The target was the bacterial putative pterin-4-alpha-carbinolamine dehydratase.

Target sequence: MADKGLATDTEIQAALAELPGWKRQNNSLQKTFDLKGFKAAMAFAGTVGELADRADHHPDILIQFHKVTITTSSHDKGGITDRDFRLARQIEAAAKDQMA

Starting minibinder sequence: MNVTVKFEERPDPKGIGLMKIFLYVNKEKGKSVLVRLGKRRSKKDGSPYFLVVFDVPRKDPYKFIVYVPFSEGVTEEEFLRFVEEISRFFLR

Here is the predicted structure of the unmutated complex.
């Protein structure tokens, strides 16, 4: 699948409307997930790592005990691309499965 | 998976005591991760916590950082086992 390059402001806002709790920050997409304790936070971060490996696109992952903050951008492009939207959607799907 | 580990300790400029530094290498896959683990105190209230930073060489750079307060009851040994598990993941 070909990269489209940097997303426009309009494209980012449209994507964020369908990504609950995600926000744009410093040319990145970011969301903090609040898990039920450290063990759950670690399991979720591991799942995100597996998704990132499969996509060959890795976010910044910050674990603050029961909270996991995911920040994704395309550093090689200097901003947000479709790869970031796809990764965010995959992370949301995984969170729904683990938090339901 | 064949993983070699180099270990050293040095003073932690931002924390108390020694920073533990691990270099995990999977020569078969050409992958490595540099891990820096420290014991820090919160500037807010002085409470102690573990901090670990994983530096993974990749074309698409990223940061992986873990904070765990001592008050949560995680021992250093348990935390180091977690650090090793995450390191192994980056070496696959």
């Amino acid at each position: 699948m070909a990269d489209k390059g940097l997303a426009t402001d309009t494209e980012i806002q449209a994507a964020l409307a369908e990504l609950p709790g995600w926000k744009r920050q410093n040319n990145s997409l970011q969301k903090t997930f609040d898990l039920k304790g450290f063990k759950a936070a670690m399991a979720f971060a591991g799942t995100v790592g597996e998704l990132a490996d499969r996509a060959d696109h890795h976010p910044d992952i910050l674990i603050q005990f029961h909270k996991v903050t995911i920040t994704t951008s395309s550093h090689d492009k200097g901003g947000i691309t479709d790869r970031d939207f796809r990764l965010a959607r995959q992370i949301e799907a995984a969170a729904k499965d683990q938090m339901a | 998976m064949n993983v070699t580990v180099k270990f050293e300790e040095r003073p932690d400029p931002k924390g108390i005591g020694l920073m533990k530094i691990f270099l995990y290498v999977n020569k078969e896959k050409g992958k490595s991760v540099l891990v820096r683990l420290g014991k820090r105190r919160s500037k807010k209230d002085g409470s102690p916590y573990f901090l670990v930073v994983f530096d993974v060489p990749r074309k698409d750079p990223y940061k992986f950082i873990v904070y765990v307060p001592f008050s949560e009851g995680v021992t250093e040994e348990e935390f180091l086992r977690f650090v090793e598990e995450i390191s192994r993941f980056f070496l696959r």

All structures and binding effects described here were computed, not measured.

## Candidate 1: V66W/P69I

The V66W/P69I variant was predicted to leave the binder less able to bind the target. Both edits sat in binder strand 5. Neither this candidate nor the starting design could be placed reliably on the target, so no contacts explained the difference. The start remained the running best.

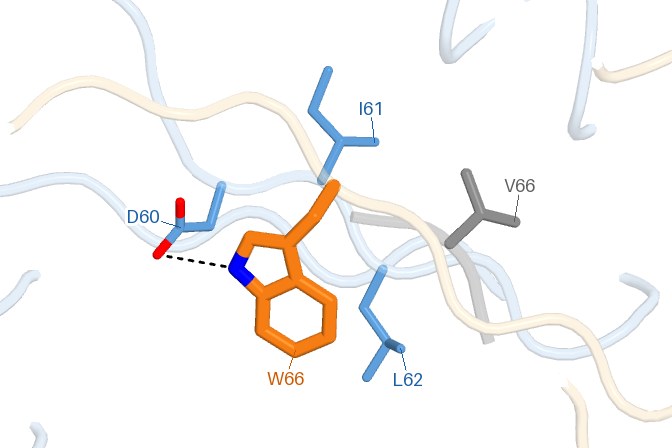
V66W near target D60, I61 and L62, with the old binder laid onto the new pose, the old side chain gray, the new one orange and target residues blue. The close-ups each come from a single predicted structure, whose polar contacts are dashed; the text counts only contacts that most of the models share.

## Candidate 2: Y67L/F82L

Compared with the running best, Y67L/F82L produced much tighter predicted binding. The binder now had a defined pose. In strand 5, its L67 made backbone hydrogen bonds with target I63 and F65 and rested against target Q64. In helix 1, its L82 met target F38. Leucines may have fitted where aromatic rings were too bulky, though neither edit was tested alone. Both were carried forward.

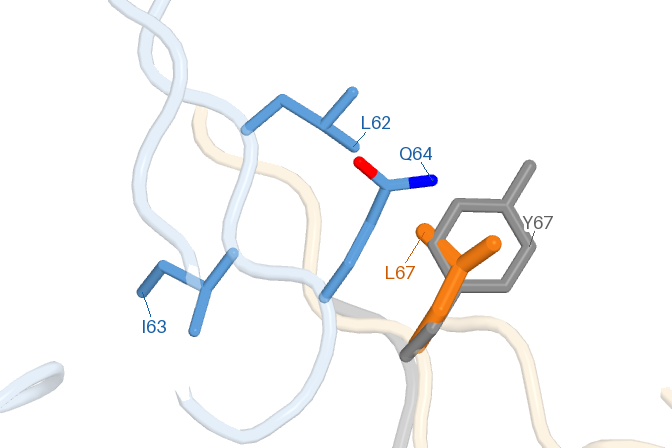
Y67L beside target L62, I63 and Q64.

## Candidate 3: I65V/L67F

I65V/L67F amounted to a large downgrade in predicted binding. Both strand 5 positions kept their backbone hydrogen bonds, and binder F67 even added contact with target L62. However, binder D60 lost its hydrogen bonds to target H58, suggesting that the altered strand had shifted the preceding loop. Neither edit was kept.

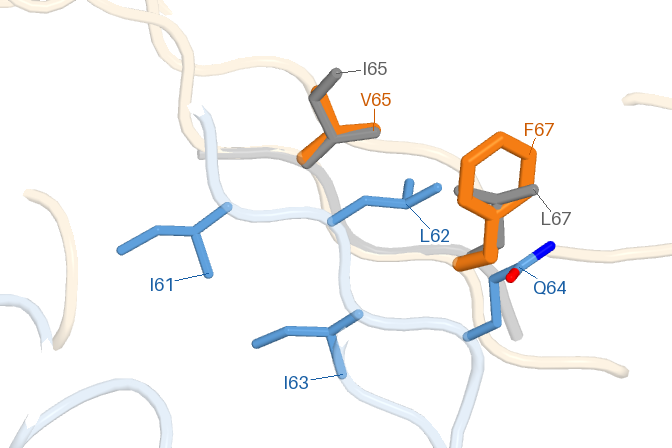
I65V/L67F along target I61, L62, I63 and Q64.

## Candidate 4: V66I/E72D

Evaluated V66I/E72D. Predicted verdict: a large loss. Binder position 66 still lay against target F38 and I63, and loop position 72 against target F65. Elsewhere, binder R58 lost its packing against target H58, and binder D60 its hydrogen bond to that residue's backbone. These conservative edits may have changed how the binder sat, and both were dropped.

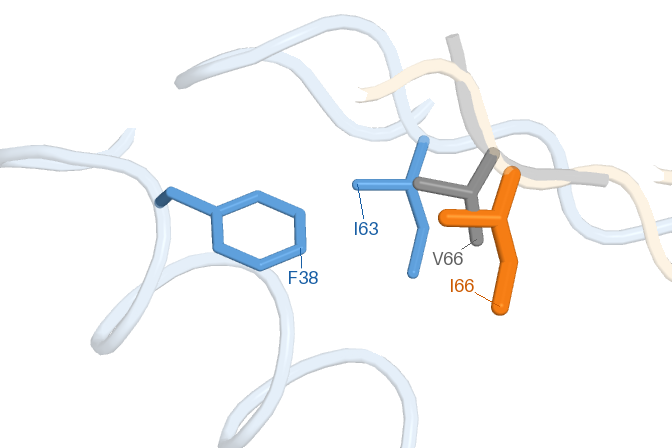
V66I with target F38 and I63.

## Candidate 5: R58N/Y62E

The R58N/Y62E variant was expected to be far less able to bind. In the loop before strand 5, binder R58 had formed a salt bridge with target D53 and touched target H58, while binder Y62 had covered target H58 and P59. Without that positive charge and aromatic ring, no reliable pose emerged. The running best stood.

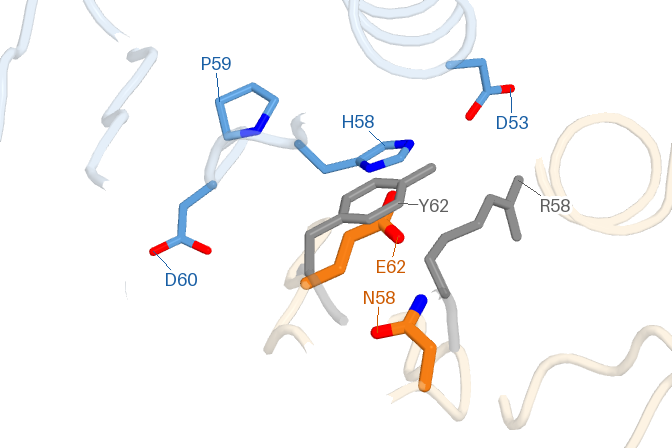
R58N/Y62E near target D53, H58, P59 and D60.

## Candidate 6: Y62F/E72D

Against the running best, Y62F/E72D gave much looser modelled binding. Binder F62 kept contact with target H58 but lost P59, and the shorter D72 left target F65, only grazing F38. Binder D60 traded its hydrogen bonds with target H58 for one with H75, coming close to the like-charged target D76. Either edited loop could have been responsible, and the pair was set aside.

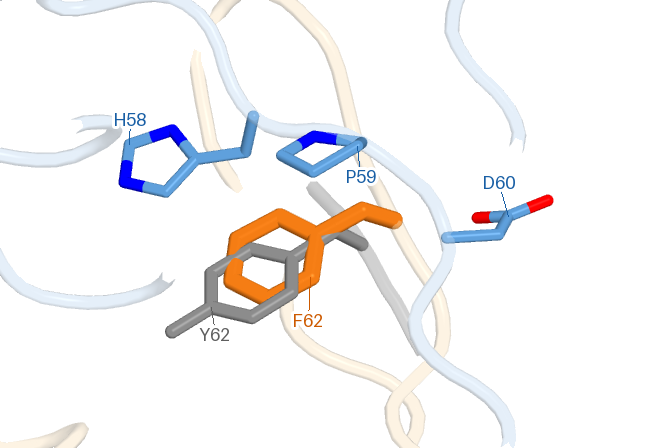
Y62F beside target H58, P59 and D60.

## Candidate 7: R58L/Y62T

R58L/Y62T was a steep downgrade to computed binding. Both new side chains still touched target H58, but leucine could not form the salt bridge to target D53, and threonine did not reach target P59. Binder D60 also lost its hydrogen bonds to target H58. New contacts with target H75 and L62 apparently did not compensate, and the edits were discarded.

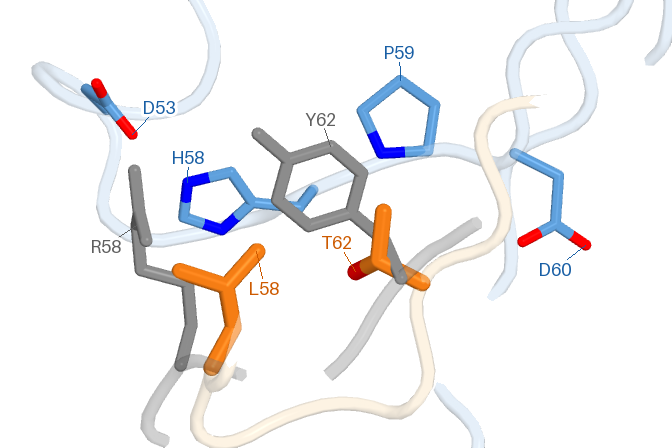
R58L/Y62T with target D53, H58, P59 and D60.

## Candidate 8: R58M/I65V

Assessed R58M/I65V. Predicted verdict: a loss. Binder V65 preserved the backbone bonds to target I61 and I63 and the contact with L62. Binder M58 stayed against target H58 but had no charge to offer target D53, a plausible cost that this pair could not isolate. The running best was unchanged.

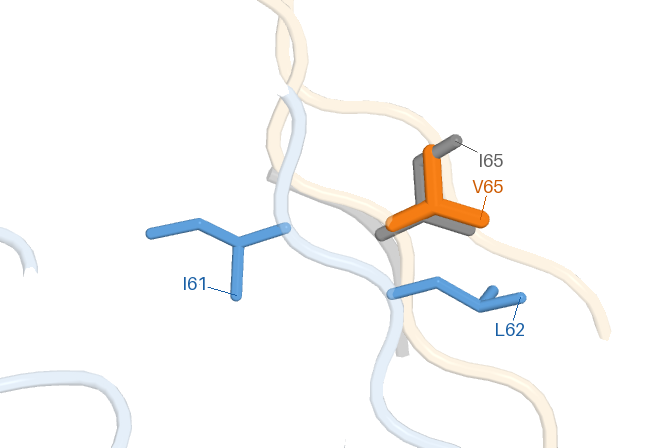
I65V next to target I61 and L62.

## Candidate 9: V66W

The V66W variant was predicted to leave the binder far less able to bind. Binder V66 had nestled against target F38 and I63, whereas with tryptophan the binder could no longer be placed with confidence. The large indole probably had no room between the target's helix and strand. Valine stayed.

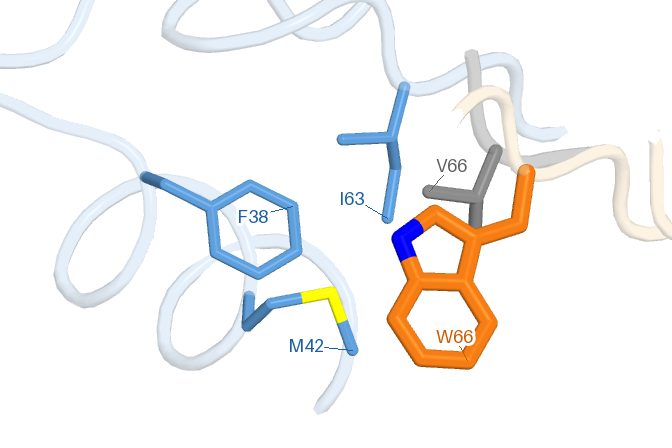
V66W with target F38, M42 and I63.

## Candidate 10: R88Y

R88Y produced looser predicted binding than the running best. Neither side chain at this helix 1 position made lasting contact with the target. Binder D60, in the loop, lost a hydrogen bond to target H58, but the contacts offered no direct explanation. The edit was not kept.

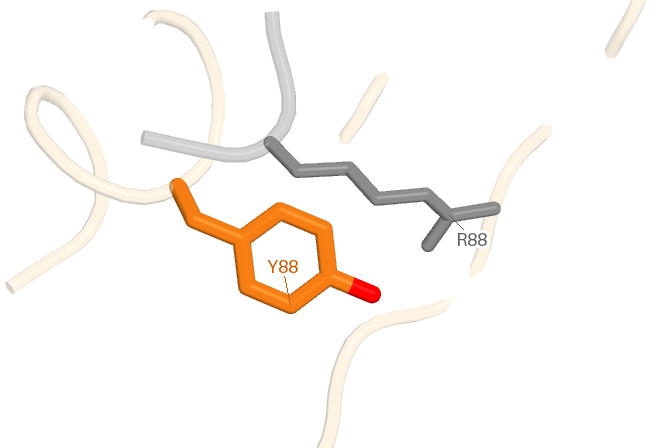
R88Y on the binder, with no target residue near enough to be drawn.

## Candidate 11: F64I/F89T

F64I/F89T counted as an upgrade to modelled binding. In strand 5, binder F64 had touched target M42, A45, I61 and I63, while I64 touched only I61. In helix 1, T89 brushed target G46 and E50, where F89 had made no stable contact.

Elsewhere, binder K31 gained a salt bridge with target D53, and binder V66 and V74 reached target M42 and F38, respectively. Removing bulk may have let the surrounding surfaces settle together. The pair became part of the running best.

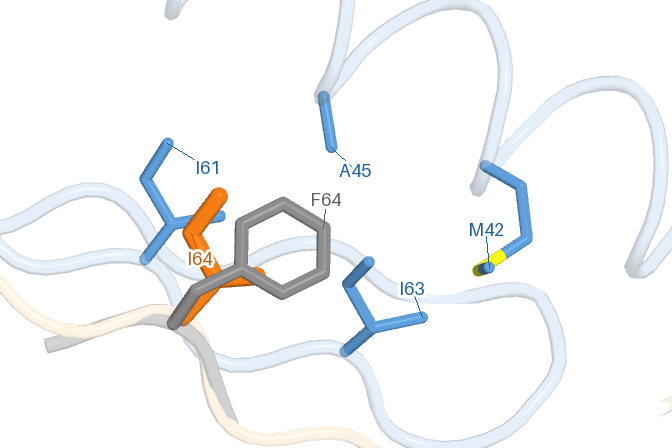
F64I among target M42, A45, I61 and I63.

## Candidate 12: I86L

Evaluated I86L. Predicted verdict: a gain. In helix 1, binder I86 had contacted target M42, A45 and G46, whereas L86 contacted only M42, so added contacts were not the explanation. Leucine lacks isoleucine's branch next to the backbone and generally suits helices better, which may have helped. I86L was carried forward.

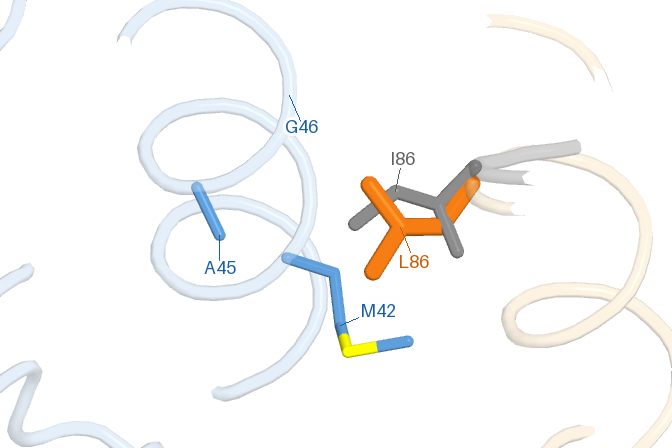
I86L facing target M42, A45 and G46.

## Candidate 13: I64M/V66M

The I64M/V66M variant was expected to bind less well. The methionines kept their predecessors' partners: target I61 for binder position 64, and target F38, M42 and I63 for position 66. Binder L67 gained packing, but binder V74 lost target F38. Long, flexible side chains may have supported the strand less well than compact, branched ones. Both edits were dropped.

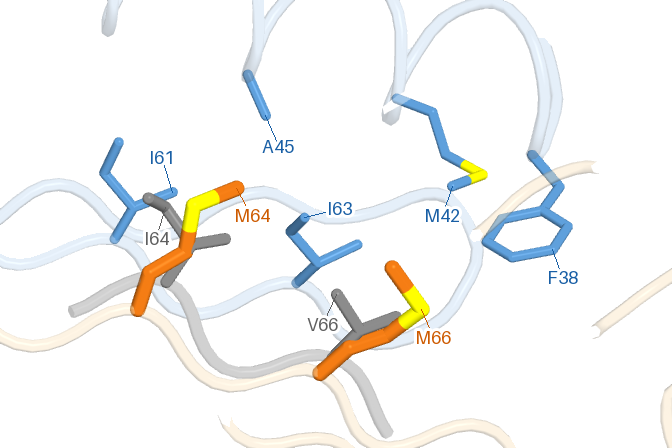
I64M/V66M with target F38, M42, A45, I61 and I63.

## Candidate 14: L82F/F90Y

Relative to the running best, L82F/F90Y loosened computed binding. Binder F82 retained the leucine's contacts with target F38, K39 and M42. Binder Y90 leaned on target G49, which F90 had only grazed, and hydrogen-bonded to the backbone of target A45. Yet binder V74 lost target F38 and F65, perhaps because a bulkier helix held its loop away. Neither edit was retained.

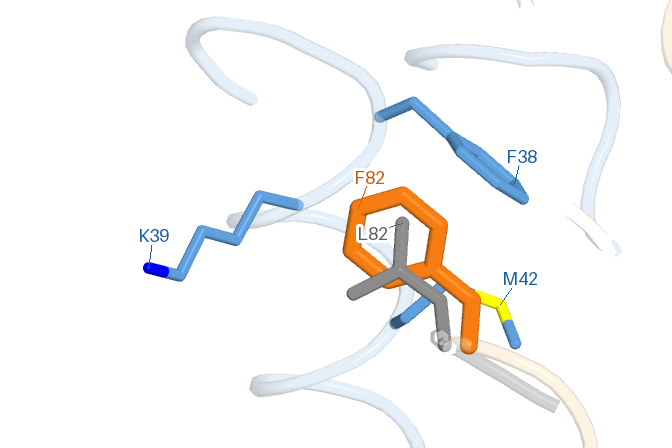
L82F against target F38, K39 and M42.

## Candidate 15: K63I/L86F

K63I/L86F registered as a downgrade in predicted binding. Binder F86 extended beyond target M42 to A45 and G46. Meanwhile, binder position 63 lost its backbone hydrogen bond with target I61 and only skimmed target D60 and I61. Either edit might have loosened this end of the strand pairing. The running best held.

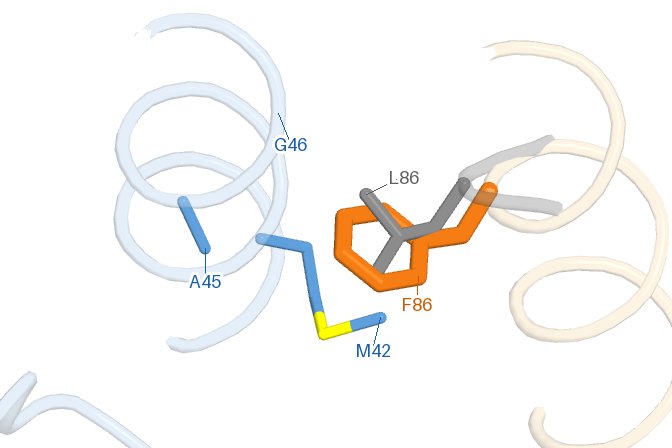
L86F beside target M42, A45 and G46.

## Candidate 16: E72Y

Assessed E72Y. Predicted verdict: a loss. The tyrosine lay against target F65, as the glutamate had, but binder V74 lost that same partner and binder L82 lost target K39. The ring may have displaced a neighbor without adding anything useful. Glutamate stayed.

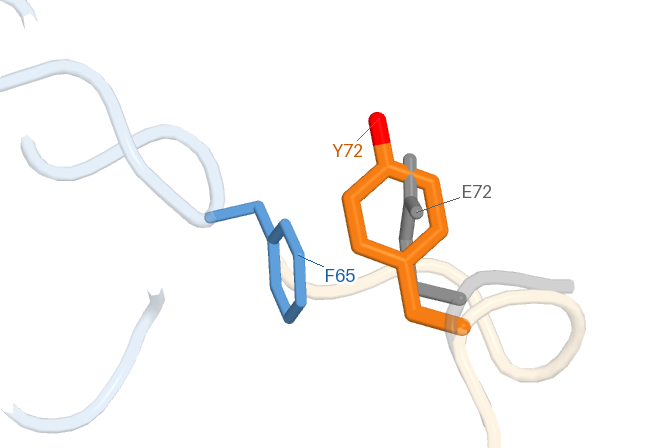
E72Y next to target F65.

## Candidate 17: R92E

The R92E variant was predicted to leave the binder about as able to bind as before. At the binder's C-terminus, a salt bridge with target E50 gave way to two negative charges close together. A mobile, water-exposed chain end may have made that pairing unimportant. The edit was not adopted.

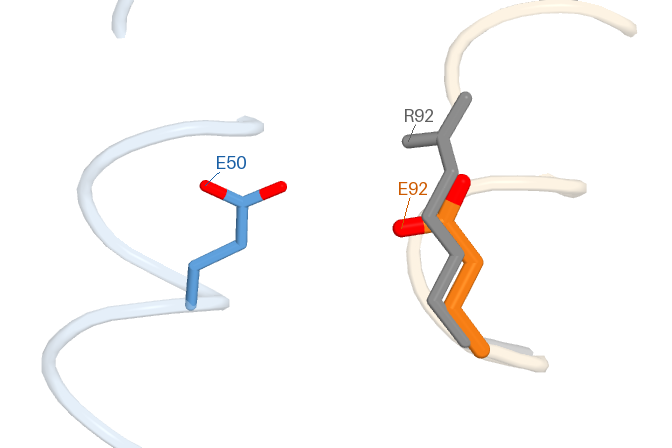
R92E near target E50.

## Candidate 18: I21E/F79L

Compared with the running best, I21E/F79L produced tighter modelled binding. Binder position 21, in strand 2, had no persistent target contact before or after, and position 79, in helix 1, stayed against target F38. Binder P61, K63 and L67 gained packing with target H75, D60 and L62, respectively, while binder V68 lost target F65. The smaller leucine may have allowed a better overall fit, but a contribution from E21 could not be excluded. Both edits were carried forward.

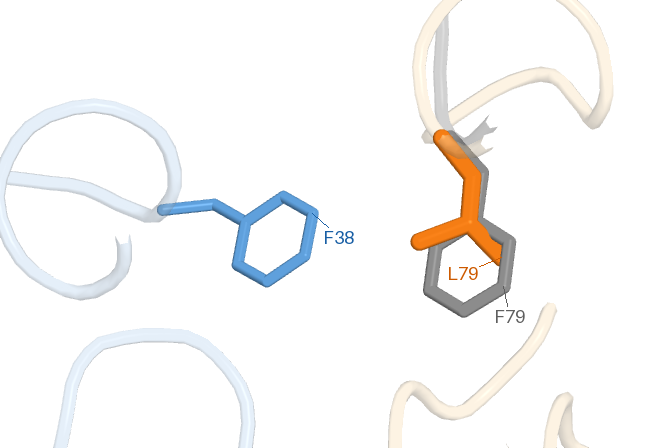
F79L against target F38.

## Candidate 19: R58K

R58K read as a neutral edit for predicted binding. Lysine kept both the salt bridge to target D53 and the contact with target H58, suggesting that either long, positively charged side chain could serve. The running best kept its arginine.

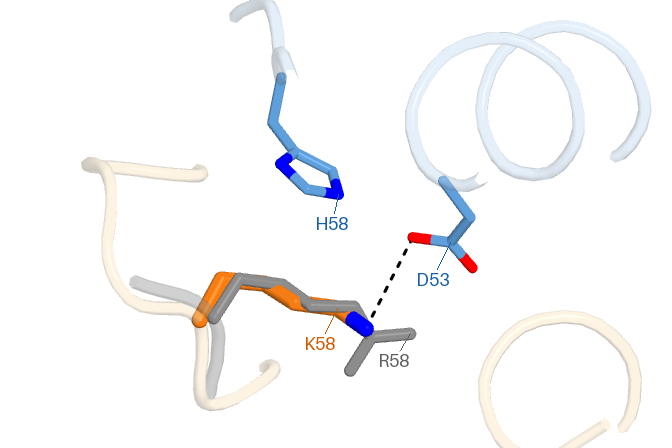
R58K with target D53 and H58.

## The overall best

Candidate 18 ranked best overall, far above the start in predicted binding and with a confidently modelled interface. It carried I21E/F64I/Y67L/F79L/F82L/I86L/F89T.

Final sequence: MNVTVKFEERPDPKGIGLMKEFLYVNKEKGKSVLVRLGKRRSKKDGSPYFLVVFDVPRKDPYKIIVLVPFSEGVTEEELLRLVEELSRTFLR

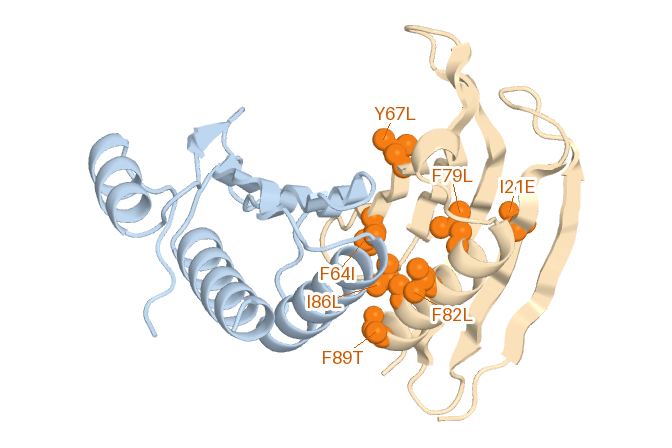
The whole final complex, with the target pale blue, the binder pale orange and side chains that differ from the start as orange spheres.

## What the predictions favored

The predictions favored a binder strand paired along the target's backbone, with binder positions 63, 65 and 67 hydrogen-bonded to target I61, I63 and F65. Around it they favored compact aliphatic side chains: binder I64, I65, V66 and L67 on the strand, and L79, L82 and L86 on the helix facing target F38 and M42. Binder V74 also met target F38, a contact lost in several lower-ranked candidates.

In the binder's loops, the preferred arrangement had arginine or lysine at 58 for target D53, D60 hydrogen-bonded to target H58, Y62 over target H58 and P59, and E72 against target F65. The terminal salt bridge to target E50 appeared dispensable.

The predictions argued against tryptophan at binder position 66 and tyrosine at 72 or 88, each tested alone. With less certainty, because the edits came in pairs, they disfavored aromatic rings at 64, 67, 79, 82 and 86, methionines at 64 and 66, an uncharged residue at 58, replacement of Y62 and aspartate at 72. Side chains that left room for their neighbors generally fared better than larger ones that touched more of the target.